# Side-chain substitutions in a minibinder against Pedobacter AcrB

A binding site made mostly of β-strands poses an awkward chemical problem: aromatic rings lie beside polar groups, and a binder has to cover the former without leaving the latter short of hydrogen bonds. Here a 79-residue helical minibinder faced such a site on the multidrug efflux pump subunit AcrB from Pedobacter. All structures and binding effects were computed, and none was measured.

The target sequence, possibly a single domain: MSISTMGLKKVTFIAVATIVFGFVGCKQSPKERAVMQVYVSYKEADSATVMKVLDPLQKEISKISNIHKISTSSQKGAGNIIVEFNMDKNIDSAAIEVQNRLTIANTGLPKEAKIYCFRVNNEHKKNKYNQ

The starting binder: SRIEMLEAMIGAFKFNMGQLRQQLANPDLSPRERRRKQQKYDMNKRYLAKAQAALANGDEGDEDELRELLSQAVNLSPQ

Computed backbone of the complex, before any changes:
Amino acid sequence: MSISTMGLKKVTFIAVATIVFGFVGCKQSPKERAVMQVYVSYKEADSATVMKVLDPLQKEISKISNIHKISTSSQKGAGNIIVEFNMDKNIDSAAIEVQNRLTIANTGLPKEAKIYCFRVNNEHKKNKYNQ
Amino acid sequence: SRIEMLEAMIGAFKFNMGQLRQQLANPDLSPRERRRKQQKYDMNKRYLAKAQAALANGDEGDEDELRELLSQAVNLSPQ
Repeated sequence: MSISTMGLKKVTFIAVATIVFGFVGCKQSPKERAVMQVYVSYKEADSATVMKVLDPLQKEISKISNIHKISTSSQKGAGNIIVEFNMDKNIDSAAIEVQNRLTIANTGLPKEAKIYCFRVNNEHKKNKYNQ
Repeated sequence: SRIEMLEAMIGAFKFNMGQLRQQLANPDLSPRERRRKQQKYDMNKRYLAKAQAALANGDEGDEDELRELLSQAVNLSPQ
């Protein structure tokens, strides 16, 4: 009896719903936390229904290391998650990790819920000139 | 797409204004906190108008303007 049998592996591609991301690349200030906003638009939904979309998103985001604080808010038709990272978290890495988590969580969400991810430009503090 | 992103940012500025309006209704805010939140509300209103004007142009606009709008949608959130 010879050979361990190795079945033909099927390559499985994970179908990922379209998520629109808005990223602004900038250098991160050494004294400020990286901050990102996940914005959800769900125009026909009441606040409780928006929260049902935000909960799985928050759950997936919370698996990212080096999070300082997560704040979730919902209103009729919209909601957001504000993610503040620890001081040592690189904003580019954080953006990639958040995007990956949103992609995972979005597979089970209604297509009417549009999900966007924004990040802070740390060079733009309050009171910026030439705006 | 640019149009879709502008629509999302318009939504985000409106959401921020709604949250700030709720927070400004709190009688326990210190005068400094109230002034800071009011200034944030006014800035959201200004950037909302900028985003709406950019959307009305529809075509390729200034990419630096788009980047600024994206950043401000987060910076002006009510944290």

Each mutant was compared with the parent sequence, meaning the best design up to that point.

## Mutant 1: A8V

Were the binder to take on A8V, the predicted result would be a large loss of binding. A8, in helix 1, had rested against target Y116. The mutant could not be placed reliably, so contacts offered no explanation.

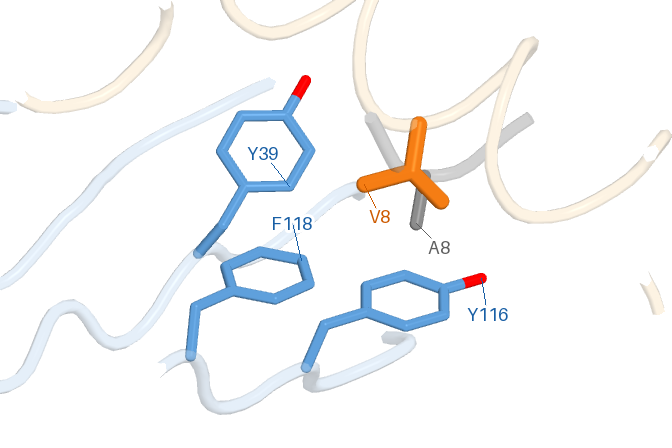
A8V near target Y39, Y116 and F118, with the old side chain gray, the new one orange and target residues blue. Each close-up shows one of several predicted models, with close polar atoms joined by dashes; the text follows the consensus of the predictions, so the two can differ.

## Mutant 2: S71L

On this prediction, S71L would make binding much weaker. S71, in helix 3, had hydrogen-bonded to the backbone of target N121. A leucine side chain cannot do that, though without a dependable pose the cause stayed uncertain.

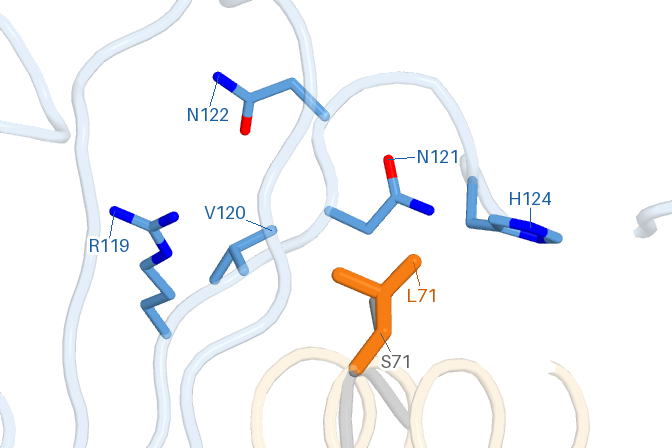
S71L laid onto the earlier pose, near target V120, N121 and N122.

## Mutant 3: A12I

Under A12I, predicted binding was essentially unaffected, and the parent sequence stayed. Like alanine, isoleucine at this helix 1 position touched target Y39 and F118. The binder shifted and lost contacts through M9, Q19 and S71, perhaps cancelling any benefit of added bulk.

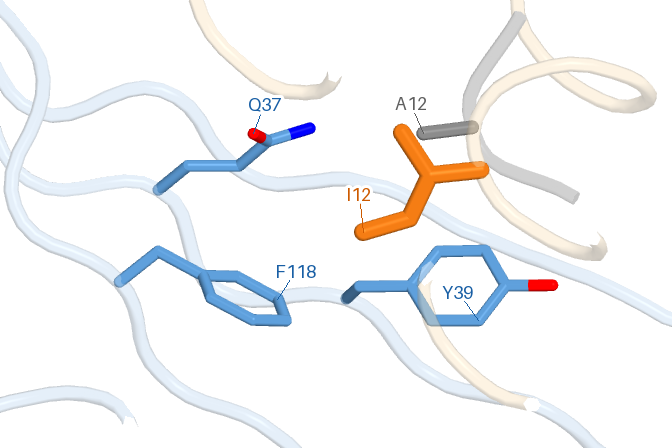
A12I beside target Q37, Y39 and F118.

## Mutant 4: A12M

A12M, compared with the parent sequence, was predicted to enhance affinity greatly and was carried forward. Methionine met the same target rings, Y39 and F118, and its flexible chain probably fitted them better.

In the shifted pose, new hydrogen bonds joined binder V74's backbone to target Q37 and binder N75 to target N121's backbone. They replaced those from binder A73 and S71, while binder M9 left target F118.

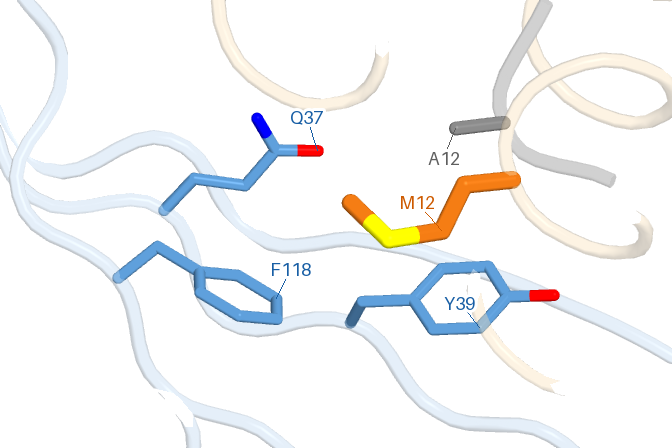
A12M beside target Q37, Y39 and F118.

## Mutant 5: V74S

Carrying V74S, the binder was expected to attach less firmly. V74, in helix 3, had touched target F118 and V120 and bonded through its backbone to target Q37. Serine kept only V120, suggesting that valine's nonpolar bulk helped seat the helix. New contacts elsewhere, including a bond from binder N16 to target Q37, apparently did not compensate.

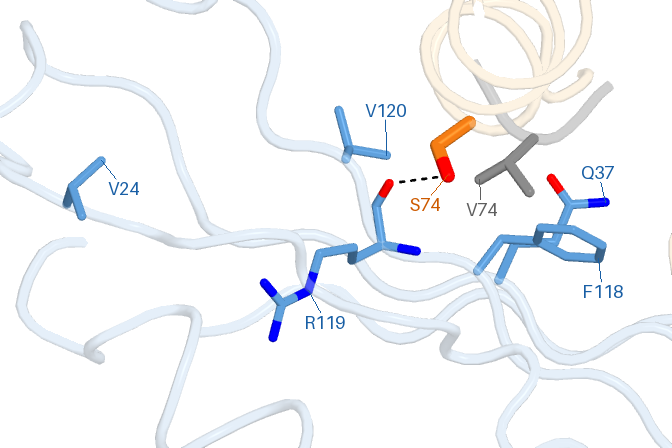
V74S among target Q37, F118 and V120.

## Mutant 6: P78V

When P78V went into the binder, predicted affinity rose, and the substitution was kept. Proline in this terminal loop had made no steady target contact, and valine only grazed target I82. The gain may have been indirect, since the pose moved and binder F15 gained a backbone hydrogen bond to target Q75.

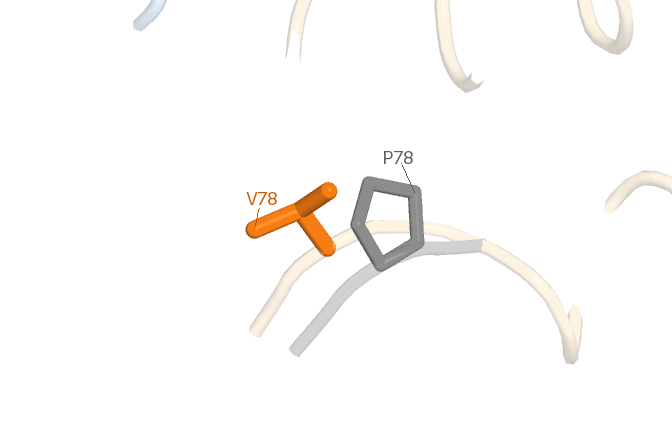
P78V, with no target residue close enough to draw.

## Mutant 7: S71D

Were the binder to adopt S71D, modelled binding would hardly change, so serine stayed. By now S71 had no steady target partner, whereas aspartate formed a salt bridge with target K126. The cost of taking water from both charges may have offset their attraction.

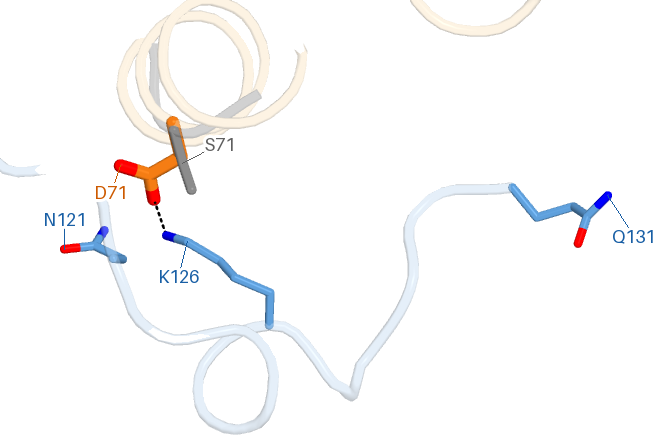
S71D near target N121, K126 and Q131.

## Mutant 8: M12L

By this prediction, M12L made binding weaker. Leucine still lay against target Y39 and F118, but binder F15 lost its backbone bond to target Q75. Both side chains are hydrophobic, so leucine's shorter, branched shape was the likely difference.

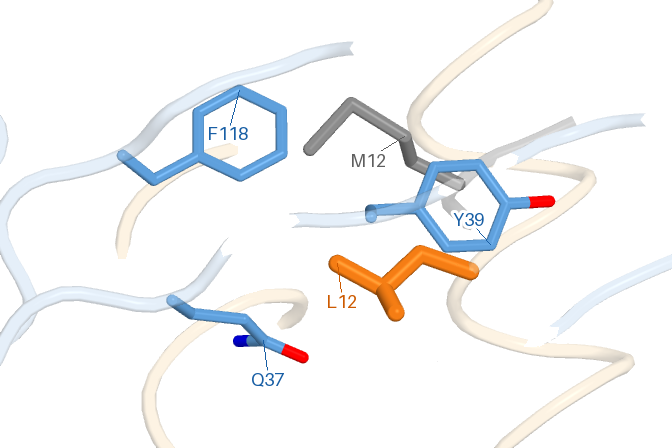
M12L beside target Q37, Y39 and F118.

## Mutant 9: S77N

Under S77N, computed binding was far worse. The loop serine had hydrogen-bonded to target Q37, which asparagine merely brushed. The pose shifted, and binder F15, V74 and N75 also lost hydrogen bonds. The longer amide probably could not reproduce the hydroxyl's geometry.

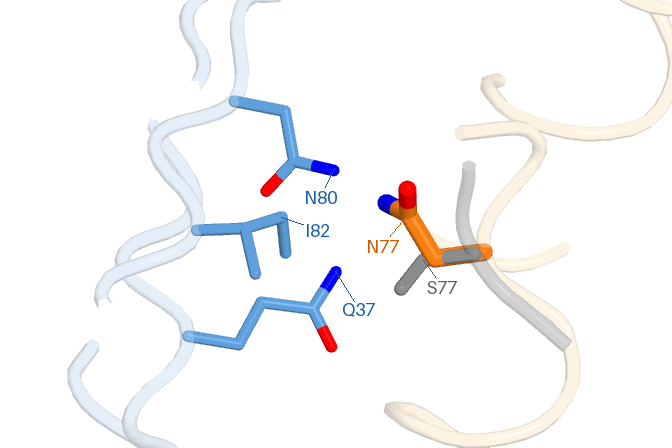
S77N near target Q37, N80 and I82.

## Mutant 10: M12Q

Relative to the parent sequence, M12Q was predicted to reduce affinity sharply. Glutamine stayed on target F118 and hydrogen-bonded to target Q37 and N80, but left Y39. Binder G11, V74 and N75 all lost hydrogen bonds, suggesting that satisfying the new amide pulled the binder out of a better arrangement.

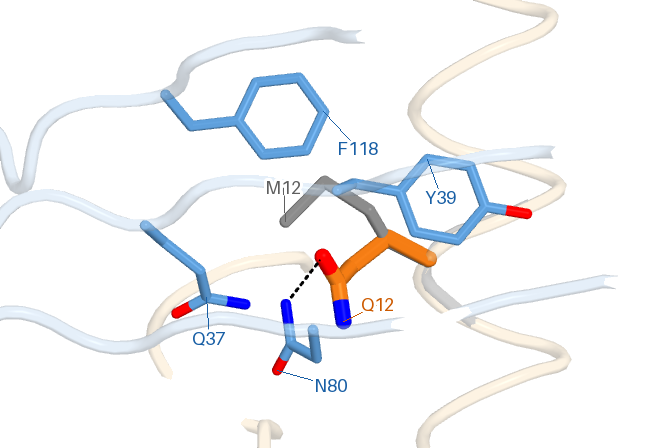
M12Q with the old binder laid onto the new pose, near target Q37, Y39, N80 and F118.

## Mutant 11: V78A

With V78A, the binder was expected to hold on less firmly. Valine's light touch on target I82 gave way to alanine resting on target V120. That repositioning broke the hydrogen bonds from binder V74 and N75, a plausible source of the loss.

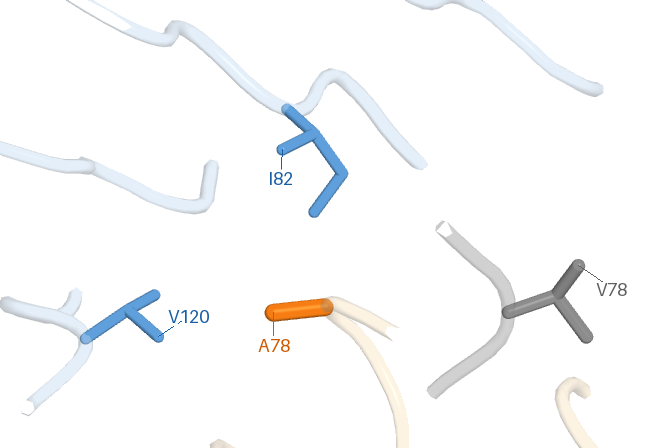
V78A with the old binder laid onto the new pose, near target I82 and V120.

## Mutant 12: L70Y

When L70Y was introduced, predicted affinity fell steeply. Both side chains at this helix 3 position leaned on target F118. The pose shifted, perhaps to accommodate the ring, but the contacts did not explain so large a drop.

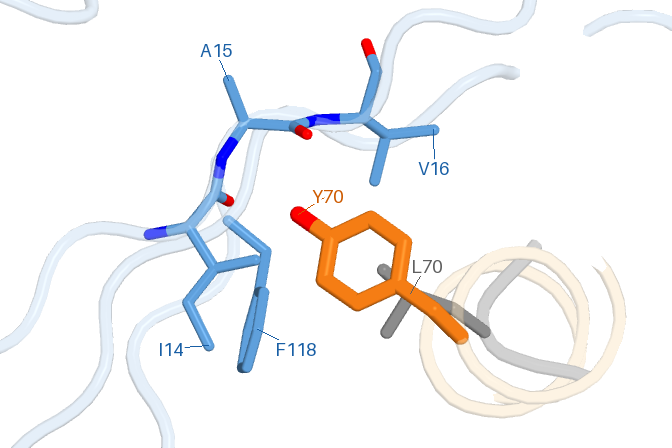
L70Y near target I14, A15, V16 and F118.

## Mutant 13: Q79D

Were the binder to carry Q79D, the computed result would be a large loss of binding. Its terminal glutamine had skimmed target I82 and V120. Aspartate found no steady partner, and binder V74 lost its bond to target Q37. A negative charge may have been poorly suited to that nonpolar patch.

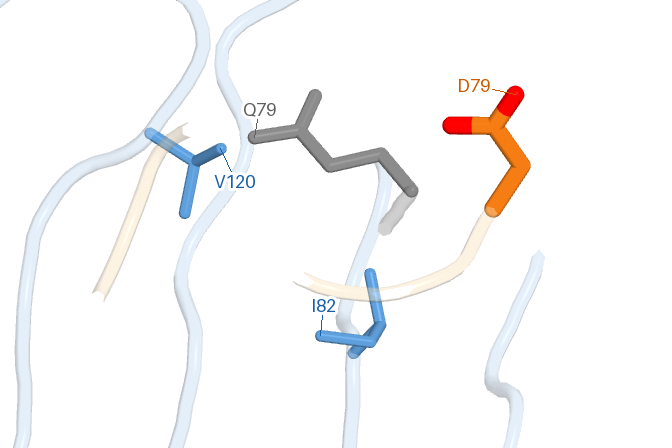
Q79D near target I82 and V120.

## Mutant 14: A8V

On this prediction, A8V made binding stronger, and it joined the parent sequence. Valine kept alanine's contact with target Y116 and also reached target Y39, presumably covering more aromatic surface.

The same substitution had fared badly in the starting design. A12M and P78V had since shifted the pose and may have made room for it, though neither was isolated as the cause.

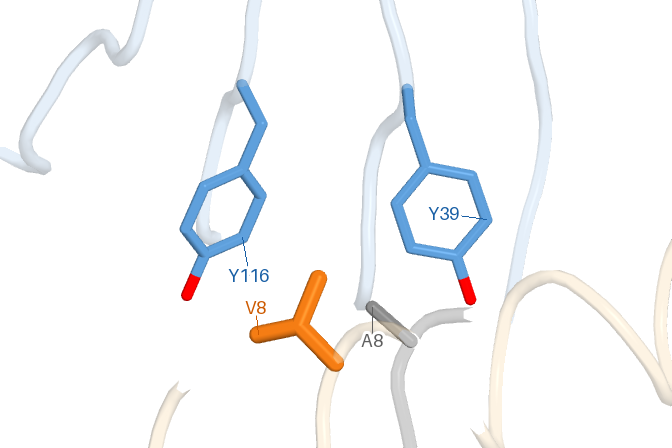
A8V beside target Y39 and Y116.

## Mutant 15: Q19E

Under Q19E, modelled binding was about the same, and glutamine stayed. Q19, in helix 1, had hydrogen-bonded to target S73 and lain against target Q75. Glutamate bonded to both, but binder V74 lost its bond to target Q37, possibly an even trade.

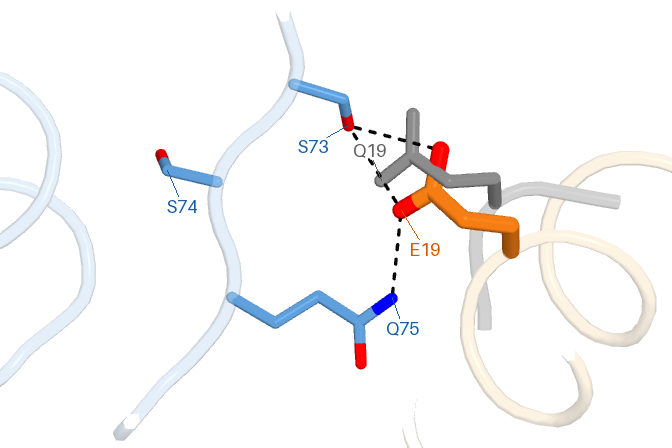
Q19E beside target S73, S74 and Q75.

## Mutant 16: F15Y

Against the parent sequence, F15Y was predicted to reduce affinity greatly. F15, in helix 1, had nestled among target Y39, S73, S74, Q75, A78, G79 and N80. Tyrosine added hydrogen bonds to target S73 but lost the S74 contact and the backbone bond to Q75, while binder V74 lost its bond to target Q37. Fitting the hydroxyl probably displaced a well-seated ring.

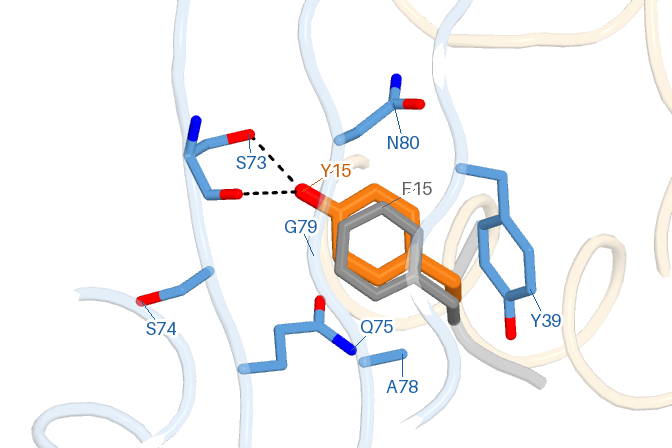
F15Y among target Y39, S73, Q75 and N80.

## Mutant 17: F15H

Carrying F15H, the binder was expected to attach much less firmly. Histidine kept most of phenylalanine's neighbours and hydrogen-bonded to target S73 and Q75, but the contact with target S74 and binder V74's hydrogen bond disappeared. As with tyrosine, polar bonds seemed a poor exchange for the phenyl ring's fit.

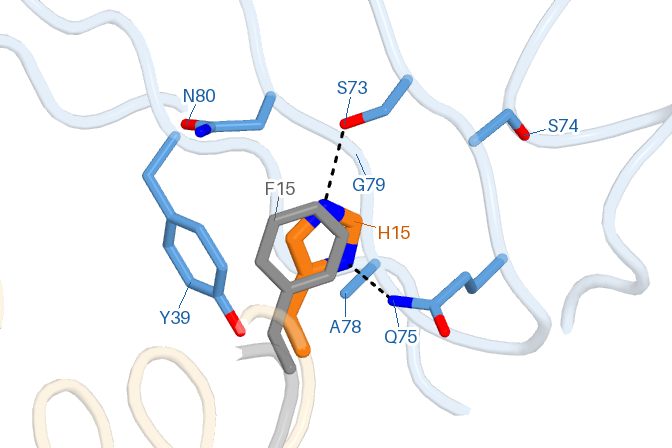
F15H among target Y39, S73, Q75 and N80.

## Mutant 18: V74Y

When V74Y went in, predicted affinity fell. Tyrosine kept target V120 and reached target V35 and I82, but gave up F118 and the backbone bond to Q37. Binder N75 and S77 lost their hydrogen bonds too, suggesting that the large ring dislodged this segment.

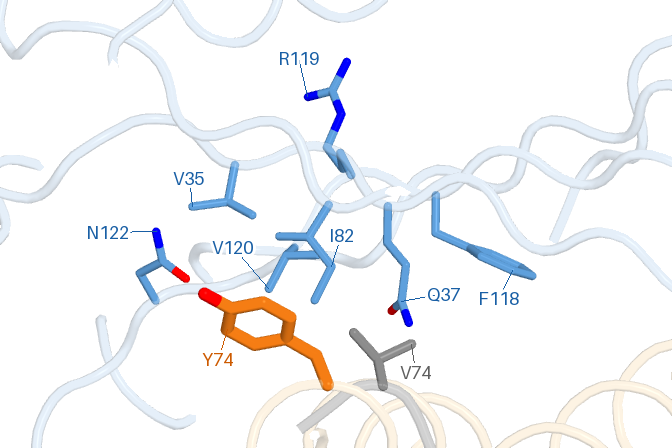
V74Y among target V35, Q37, I82, F118 and V120.

## The resulting design and the target's preferences

The best design combined A8V, A12M and P78V. It was predicted to bind far better than the start, with a confidently modelled interface.

Its sequence: SRIEMLEVMIGMFKFNMGQLRQQLANPDLSPRERRRKQQKYDMNKRYLAKAQAALANGDEGDEDELRELLSQAVNLSVQ

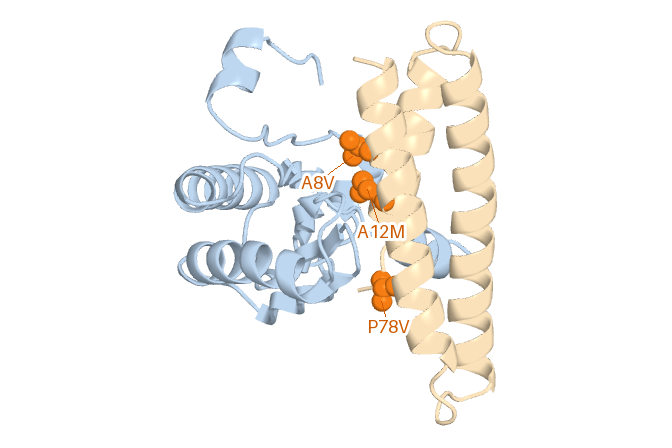
The final complex, with the target pale blue, the binder pale orange and side chains that differ from the start as orange spheres.

On binder helix 1, the predictions favored nonpolar side chains of particular shapes: methionine at 12 across target Y39 and F118, phenylalanine at 15 against target Y39 and the S73–N80 stretch, and valine at 8 once M12 and V78 were present. Binder G11 supplied a backbone bond to target Y39, and position 19 accepted glutamine or glutamate beside target S73.

On helix 3 and the tail, they favored leucine at 70 and medium-sized valine at 74 against target F118, with binder N75 and S77 bonding to target N121 and Q37, respectively. Valine at 78 and neutral glutamine at 79 were preferred despite making little contact.

They argued against polar replacements at binder positions 12, 15 and 74, tyrosine at 70, asparagine at 77 and aspartate at 79. Above all, they favored covering the target's aromatic rings while preserving the surrounding hydrogen bonds, since an added polar contact often came at the expense of existing ones.